# Substitutions in a nanobody designed against a thioredoxin domain-containing protein

Target, a thioredoxin domain-containing protein: MEEKKELKKSKVIKIDSQKSWEHHISHATNKKYPVVVHFSAFWCVPSIVMNPFFQELASTYEDVLFLTLDVDEVKEIASKMEIKAMPTFLLLSGGTPMDKIVGANPDEIRKRIDHFVNSTHSYKSV

Starting nanobody (numbered sequentially, not by an antibody scheme): EVQLVESGGRLVRTGGSLRLSCAASGFTSDNAFVGWFRQAPGKEREVVAAIDLGLDLTWHADFVKGRFTISRDNAKNTVYLQMNSLKPEDTAVYYCAAEILPPEGGMSKYWGQGTQVTVSS

Computed backbone of the complex, before any changes:
Amino acid sequence: MEEKKELKKSKVIKIDSQKSWEHHISHATNKKYPVVVHFSAFWCVPSIVMNPFFQELASTYEDVLFLTLDVDEVKEIASKMEIKAMPTFLLLSGGTPMDKIVGANPDEIRKRIDHFVNSTHSYKSV
Amino acid sequence: EVQLVESGGRLVRTGGSLRLSCAASGFTSDNAFVGWFRQAPGKEREVVAAIDLGLDLTWHADFVKGRFTISRDNAKNTVYLQMNSLKPEDTAVYYCAAEILPPEGGMSKYWGQGTQVTVSS
């Protein structure tokens, strides 16, 4: 009965409501985890094709909370975060936006996430 | 000018196969994303498959996984949708769409006119 751990299981959490957003942001803030949010839409081909890449990132950075959402399902969140183009990746620390990456460039996204994690975080519980 | 022309849609029997083509002109494939969408009468348009032409990364919707495959031919600047094990539920107008990383900022999206696929019992 031993389950294989993490056989391509998604570590990306889908946000489909304001309540879920507030819950996860608050949790990450309390744990001092950096947060990366993928603002996507089903009509946006570049956003959709980034989904497997984002899941890979979530598996790579275990002390980072990875969230995804569809801007048409949660328009209030996208509006408040001033998301104006798709895809956008928002990097949060303590609930505060620290960087906003517009576009579907895996190398640029990985580089900026890596920099963010190493510079803002992130050392355990501080 | 960017133009997308779909072809290959026709009537096929359940269990049959069909390949759709999306011939593209007016841009290079290295910085473009192409998706196949479908819309049945009275239903909302839904994405079927997508490809990042620069990186050859592909995605397929769960409802077509294992049956449809998106691919491309760089020499012909053409994107394909191979459809196998077709079901009546696959009946729809199929559209290709291209999104291009523009020098001017903002994502430019272009649609073809669509090609009808009809799957009979």

All structures and binding effects described here are computed predictions, not measurements.

## Trial 1: D52I + E99A

Binder D52, in CDR2, rests against target V49, while E99, in CDR3, contacts target V45 and P46 and hydrogen-bonds to the V45 backbone. With D52I + E99A, the nanobody is expected to be a much weaker binder than the starting design, which remains the running best. The variant cannot be placed reliably on the target. Loss of the hydrogen bond may contribute, but neither substitution is tested alone.

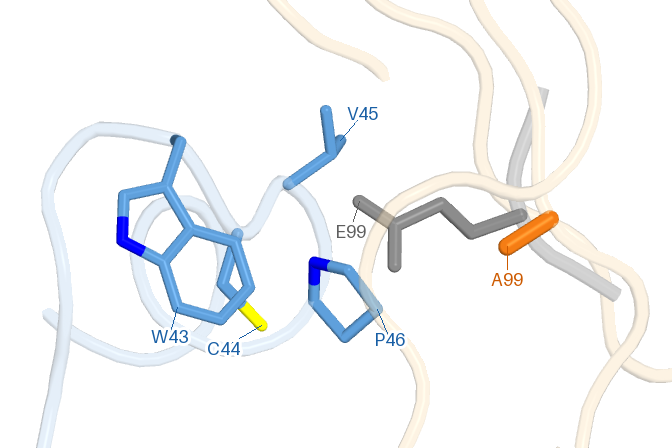
E99A laid onto the earlier pose, with the old side chain in gray, the new one in orange and target W43, C44, V45 and P46 in blue. Each close-up shows one of several predicted models, with close polar atoms joined by dashes; a bond that most other predictions lack is treated as absent in the text.

## Trial 2: E99A + G106S

E99A again removes the side chain that meets target V45 and P46, and G106S alters a CDR3 glycine with no persistent target contact. A much weaker binder than the running best is expected, and the pair is dropped. The binding geometry is uncertain. Besides the lost glutamate contacts, serine might restrict a loop shape that glycine allows.

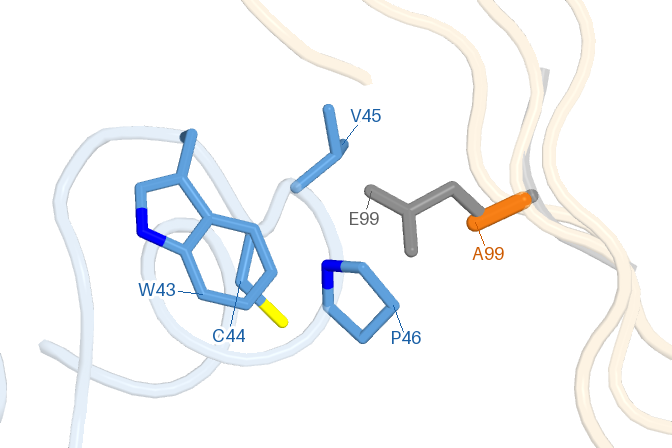
E99A overlaid on the earlier pose, beside target W43, C44, V45 and P46.

## Trial 3: L55S + E99A

Here E99A is joined by L55S, which replaces a CDR2 leucine lying against target P106. This variant is also expected to be a much weaker binder than the running best and is discarded. No dependable complex emerges, and a small polar serine would probably cover the proline poorly. E99A is common to all three losses, but each has a second change that could be responsible.

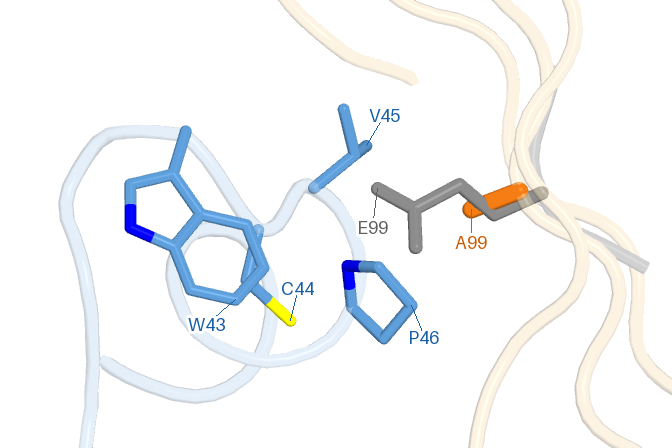
E99A superimposed on the earlier pose, near target W43, C44, V45 and P46.

## Trial 4: V34E + K109Y

V34E changes a CDR1 valine that only grazes target V45, and K109Y replaces a CDR3 lysine hydrogen-bonded to the backbone of target W43. The running best stands, as the variant is expected to be a far weaker binder. Its position on the target is unresolved. Residue 34 usually points into the nanobody core, where a charge could disturb the fold, and tyrosine may not reproduce the lysine's bond.

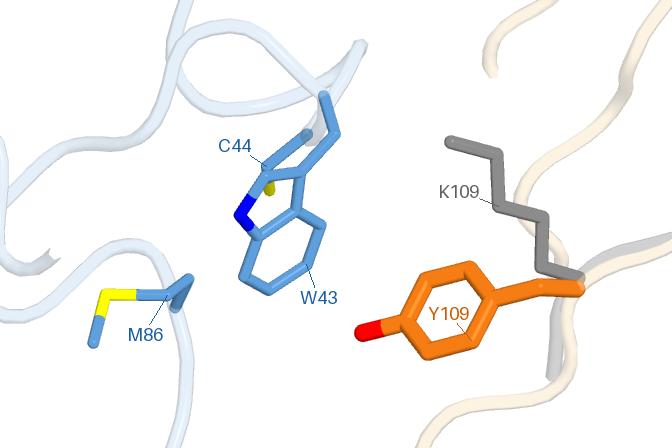
K109Y laid onto the earlier pose, with target W43, C44 and M86.

## Trial 5: V34D + A50V

Binder V34 lightly touches target V45, and A50, in CDR2, brushes target V45 and V49. V34D + A50V is expected to give a much weaker binder than the running best and is not kept. No reliable arrangement is found. A second loss with an acid at position 34 suggests that charge is unwelcome there, although valine at 50 could also crowd the interface.

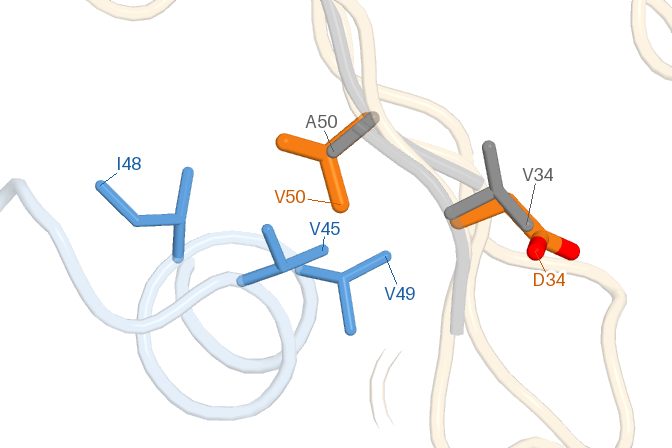
A50V and V34D overlaid on the earlier pose, with target V45, I48 and V49.

## Trial 6: D52S + L55I

D52S + L55I alters two CDR2 residues that lie against target V49 and P106, respectively. The result is expected to be a stronger binder and becomes the running best. Both new residues keep those partners, and binder L101 in CDR3 gains a contact with target P46. Serine may help by removing a charge beside a nonpolar valine, while isoleucine preserves hydrophobic cover for the proline. Their separate contributions are unknown.

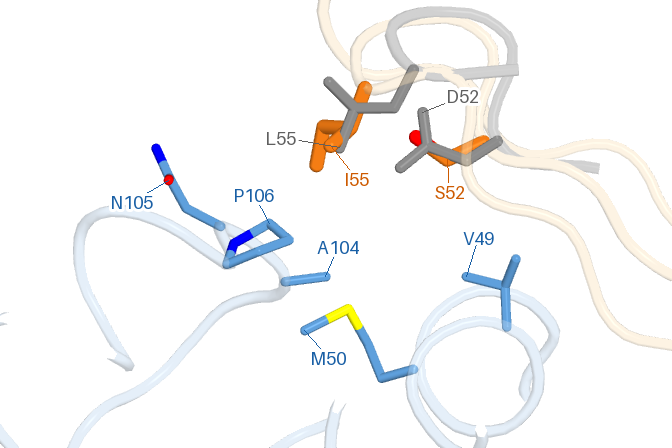
L55I and D52S with target V49, M50, A104, N105 and P106.

## Trial 7: F33I + E99R

Binder F33, in CDR1, spans target V45, P46, V49 and A104. Binder E99 now contacts target C44, V45 and P46, retaining its hydrogen bond. After F33I + E99R, a much weaker binder is expected, so the running best is unchanged. The variant has no well-defined placement. Isoleucine probably cannot match the ring's reach, and arginine brings a long, positive side chain to a largely nonpolar patch.

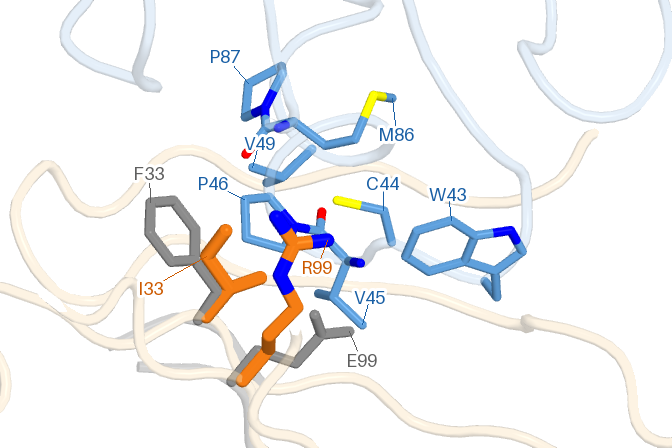
E99R and F33I laid onto the earlier pose, with target residues including W43, V45, P46 and V49.

## Trial 8: L57N + T58I

In CDR2, L57 makes glancing contact with target V49, M50, F53 and P106, as does T58 with target V49 and P52. The L57N + T58I variant is expected to be a far weaker binder than the running best and is set aside. Its N57 no longer reaches target M50, and both I58 and S52 lose contact with target V49. These changes seem small for so large an effect, though a polar amide may suit the hydrophobic surface poorly.

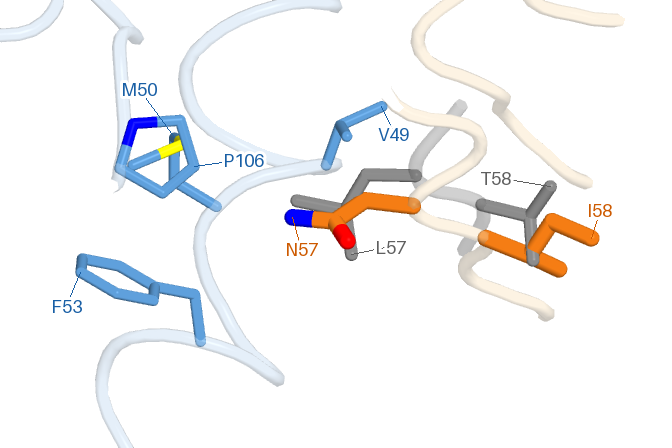
L57N and T58I with target V49, M50, F53 and P106.

## Trial 9: G35S + E99M

G35S adds a side chain where CDR1 just reaches target V45, and E99M replaces the glutamate bonded to that valine's backbone. Compared with the running best, this is expected to be a much weaker binder, and it is rejected. The modelled complex is too uncertain to assign contacts. Methionine lacks the bonding carboxylate, and serine may not fit in the space available to glycine.

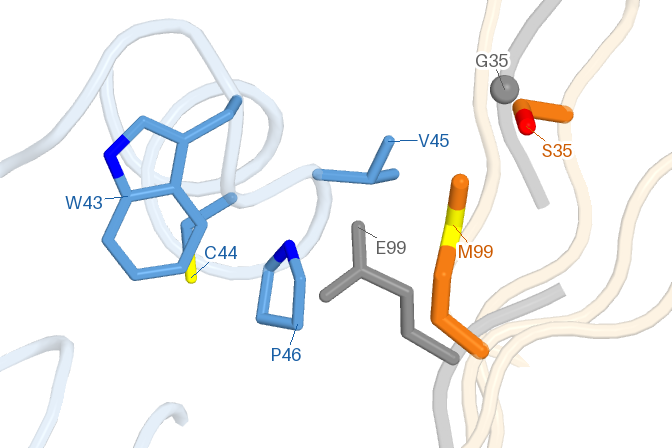
E99M and G35S with target W43, C44, V45 and P46.

## Trial 10: I51M + E99A

I51M changes a CDR2 residue in marginal contact with target V49, and E99A shortens the side chain lying against target C44, V45 and P46. The variant is expected to be a much stronger binder and takes over as the running best.

Binder M51 remains peripheral, while A99 contacts target P46 without the glutamate's hydrogen bond. Binder S52 also loses its contact with target V49, and K109 its bond to target W43, so the contacts do not explain the gain. Removing a charge from a nonpolar interface could help, yet E99A accompanied large losses in trials 1 to 3. Its effect may depend on I51M or the inherited D52S + L55I, or I51M may supply the benefit itself.

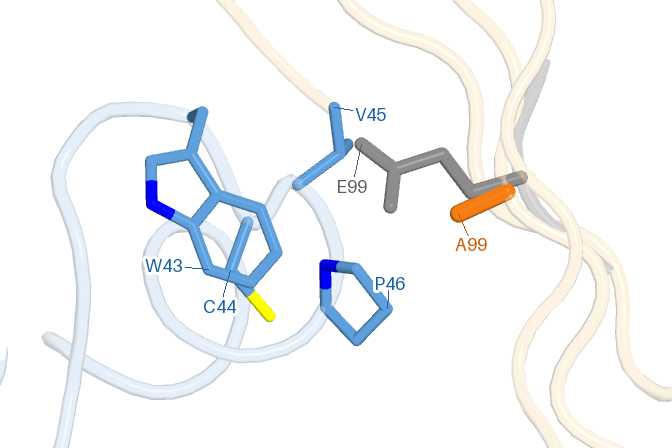
E99A with target W43, C44, V45 and P46.

## Trial 11: F33I + A97V

F33I removes the ring covering target V45, P46, V49 and A104, while A97V enlarges a CDR3 residue that skims target V45. The expectation is a much weaker binder than the running best, and neither change is retained. No trustworthy binding mode is obtained. Both variants containing F33I fare badly, which suggests that the ring matters, although neither isolates it.

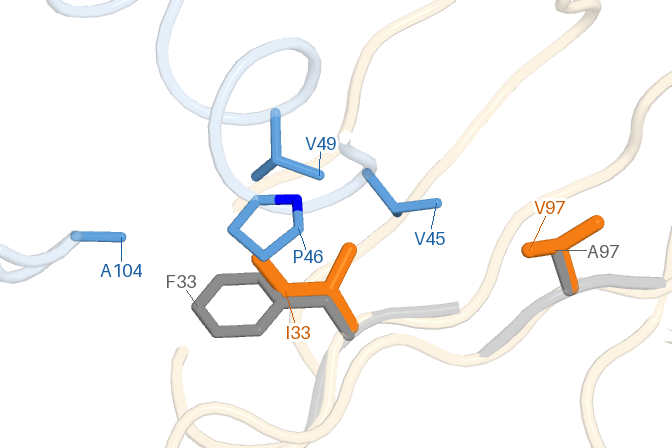
F33I and A97V superimposed on the earlier pose, with target V45, P46, V49 and A104.

## Trial 12: A50F + W59I

Within CDR2, A50 sits just within reach of target V45, I48 and V49, and W59 lies against target I48 and P52. A50F + W59I is expected to make a far weaker binder, leaving the running best in place. How this variant would sit is unclear. Phenylalanine may be too large for position 50, and isoleucine gives up the flat aromatic face at 59.

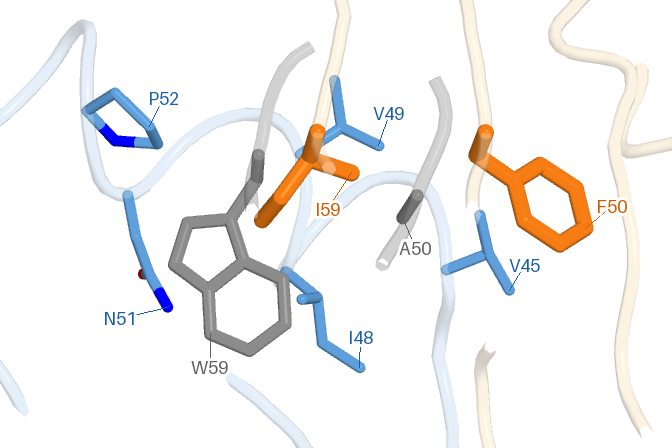
W59I and A50F with target V45, I48, V49, N51 and P52.

## Trial 13: W59F + K109Q

W59F shrinks the CDR2 ring that meets target I48 and P52, and K109Q replaces the CDR3 lysine now resting on target W43. This design is expected to be a stronger binder and is carried forward as the running best.

Binder F59 keeps both partners, and framework F37 gains a contact with target I48. Binder Q109 touches target V45 and hydrogen-bonds to the backbone of target W43 and V45. A neutral amide plausibly satisfies these backbone groups without burying a charge, but the smaller ring may share the credit.

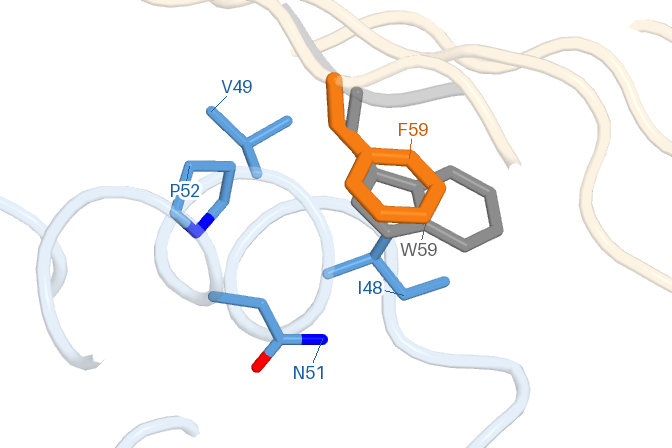
W59F with target I48, V49, N51 and P52.

## Trial 14: L57V + M107Y

Binder L57 now sits firmly against target V49 and M50, and M107, in CDR3, against target W43 and P46. With L57V + M107Y, a much weaker binder is expected, and the running best is retained. Binder V57 reaches only target V49, whereas Y107 keeps the methionine's partners and adds target C44. The shorter valine may leave target M50 uncovered, or the rigid tyrosine may fit less well despite its added contact.

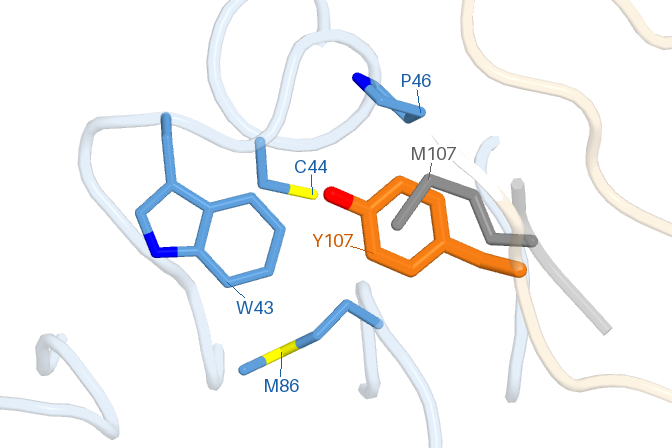
M107Y with target W43, C44, P46 and M86.

## Trial 15: G35F + A97W

G35F + A97W puts aromatic rings at small CDR1 and CDR3 positions that each graze target V45. The variant is expected to be a much weaker binder than the running best and is not adopted. The nanobody sits differently, with F35 against target W43, V45 and I48, and W97 against target V45 and I48. The added bulk probably fills the space that accommodated V45, forcing a less favorable arrangement.

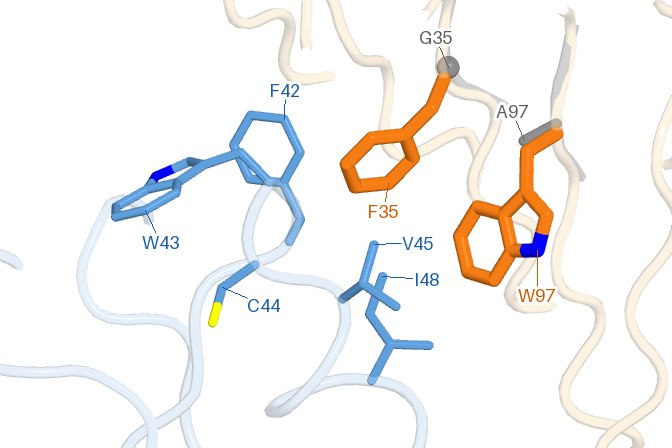
G35F and A97W, with the old binder laid onto the new pose beside target F42, W43, C44, V45 and I48.

## Trial 16: A50L + L57F

A50L enlarges the CDR2 alanine bordering target V45, I48 and V49, and L57F replaces the leucine covering target V49 and M50. The running best holds, since this is expected to be a far weaker binder. The binding orientation shifts: L50 still makes only light contact, while F57 moves to target I48, N51 and P52. Extra volume at either position may push CDR2 out of place.

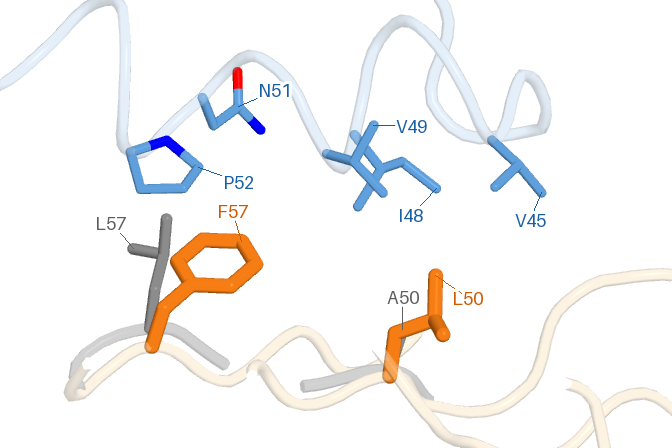
L57F and A50L, with the old binder laid onto the new pose beside target V45, I48, V49, N51 and P52.

## Overall best design

The best design comes from trial 13 and carries I51M + D52S + L55I + W59F + E99A + K109Q. It is expected to be a much stronger binder than the starting nanobody, and its interface is predicted with confidence.

Final sequence: EVQLVESGGRLVRTGGSLRLSCAASGFTSDNAFVGWFRQAPGKEREVVAAMSLGIDLTFHADFVKGRFTISRDNAKNTVYLQMNSLKPEDTAVYYCAAAILPPEGGMSQYWGQGTQVTVSS

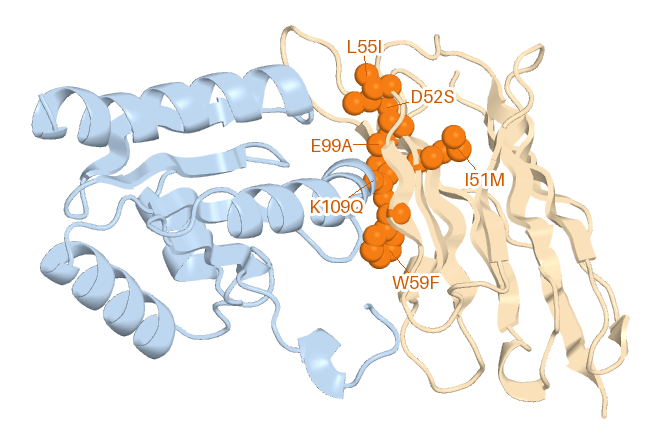
The whole final complex, with the target in pale blue, the binder in pale orange and side chains that differ from the start as orange spheres.

## What the predictions favor

The predictions favor hydrophobic cover for the target's helical V45, P46, I48 and V49 and their neighbors. Aromatic binder residues F33, F37 and F59 supply much of it, helped by framework V47. Around them, nonpolar side chains extend the interface: I55 to target P106, L57 to target V49 and M50, L101 to target P46, G103 and A104, and M107 to target W43 and P46.

Neutral residues are favored in the final combination, with serine at binder position 52, alanine at 99 and glutamine at 109 to bond with the target backbone. These choices, like M51, arose in pairs and may not transfer singly, especially E99A.

The predictions argue against acids at binder position 34, larger residues at 35, 50 and 97, loss of the rings at 33 and 59, and replacement of L57, although each warning rests on paired substitutions. Added bulk can create new contacts while still lowering predicted binding strength.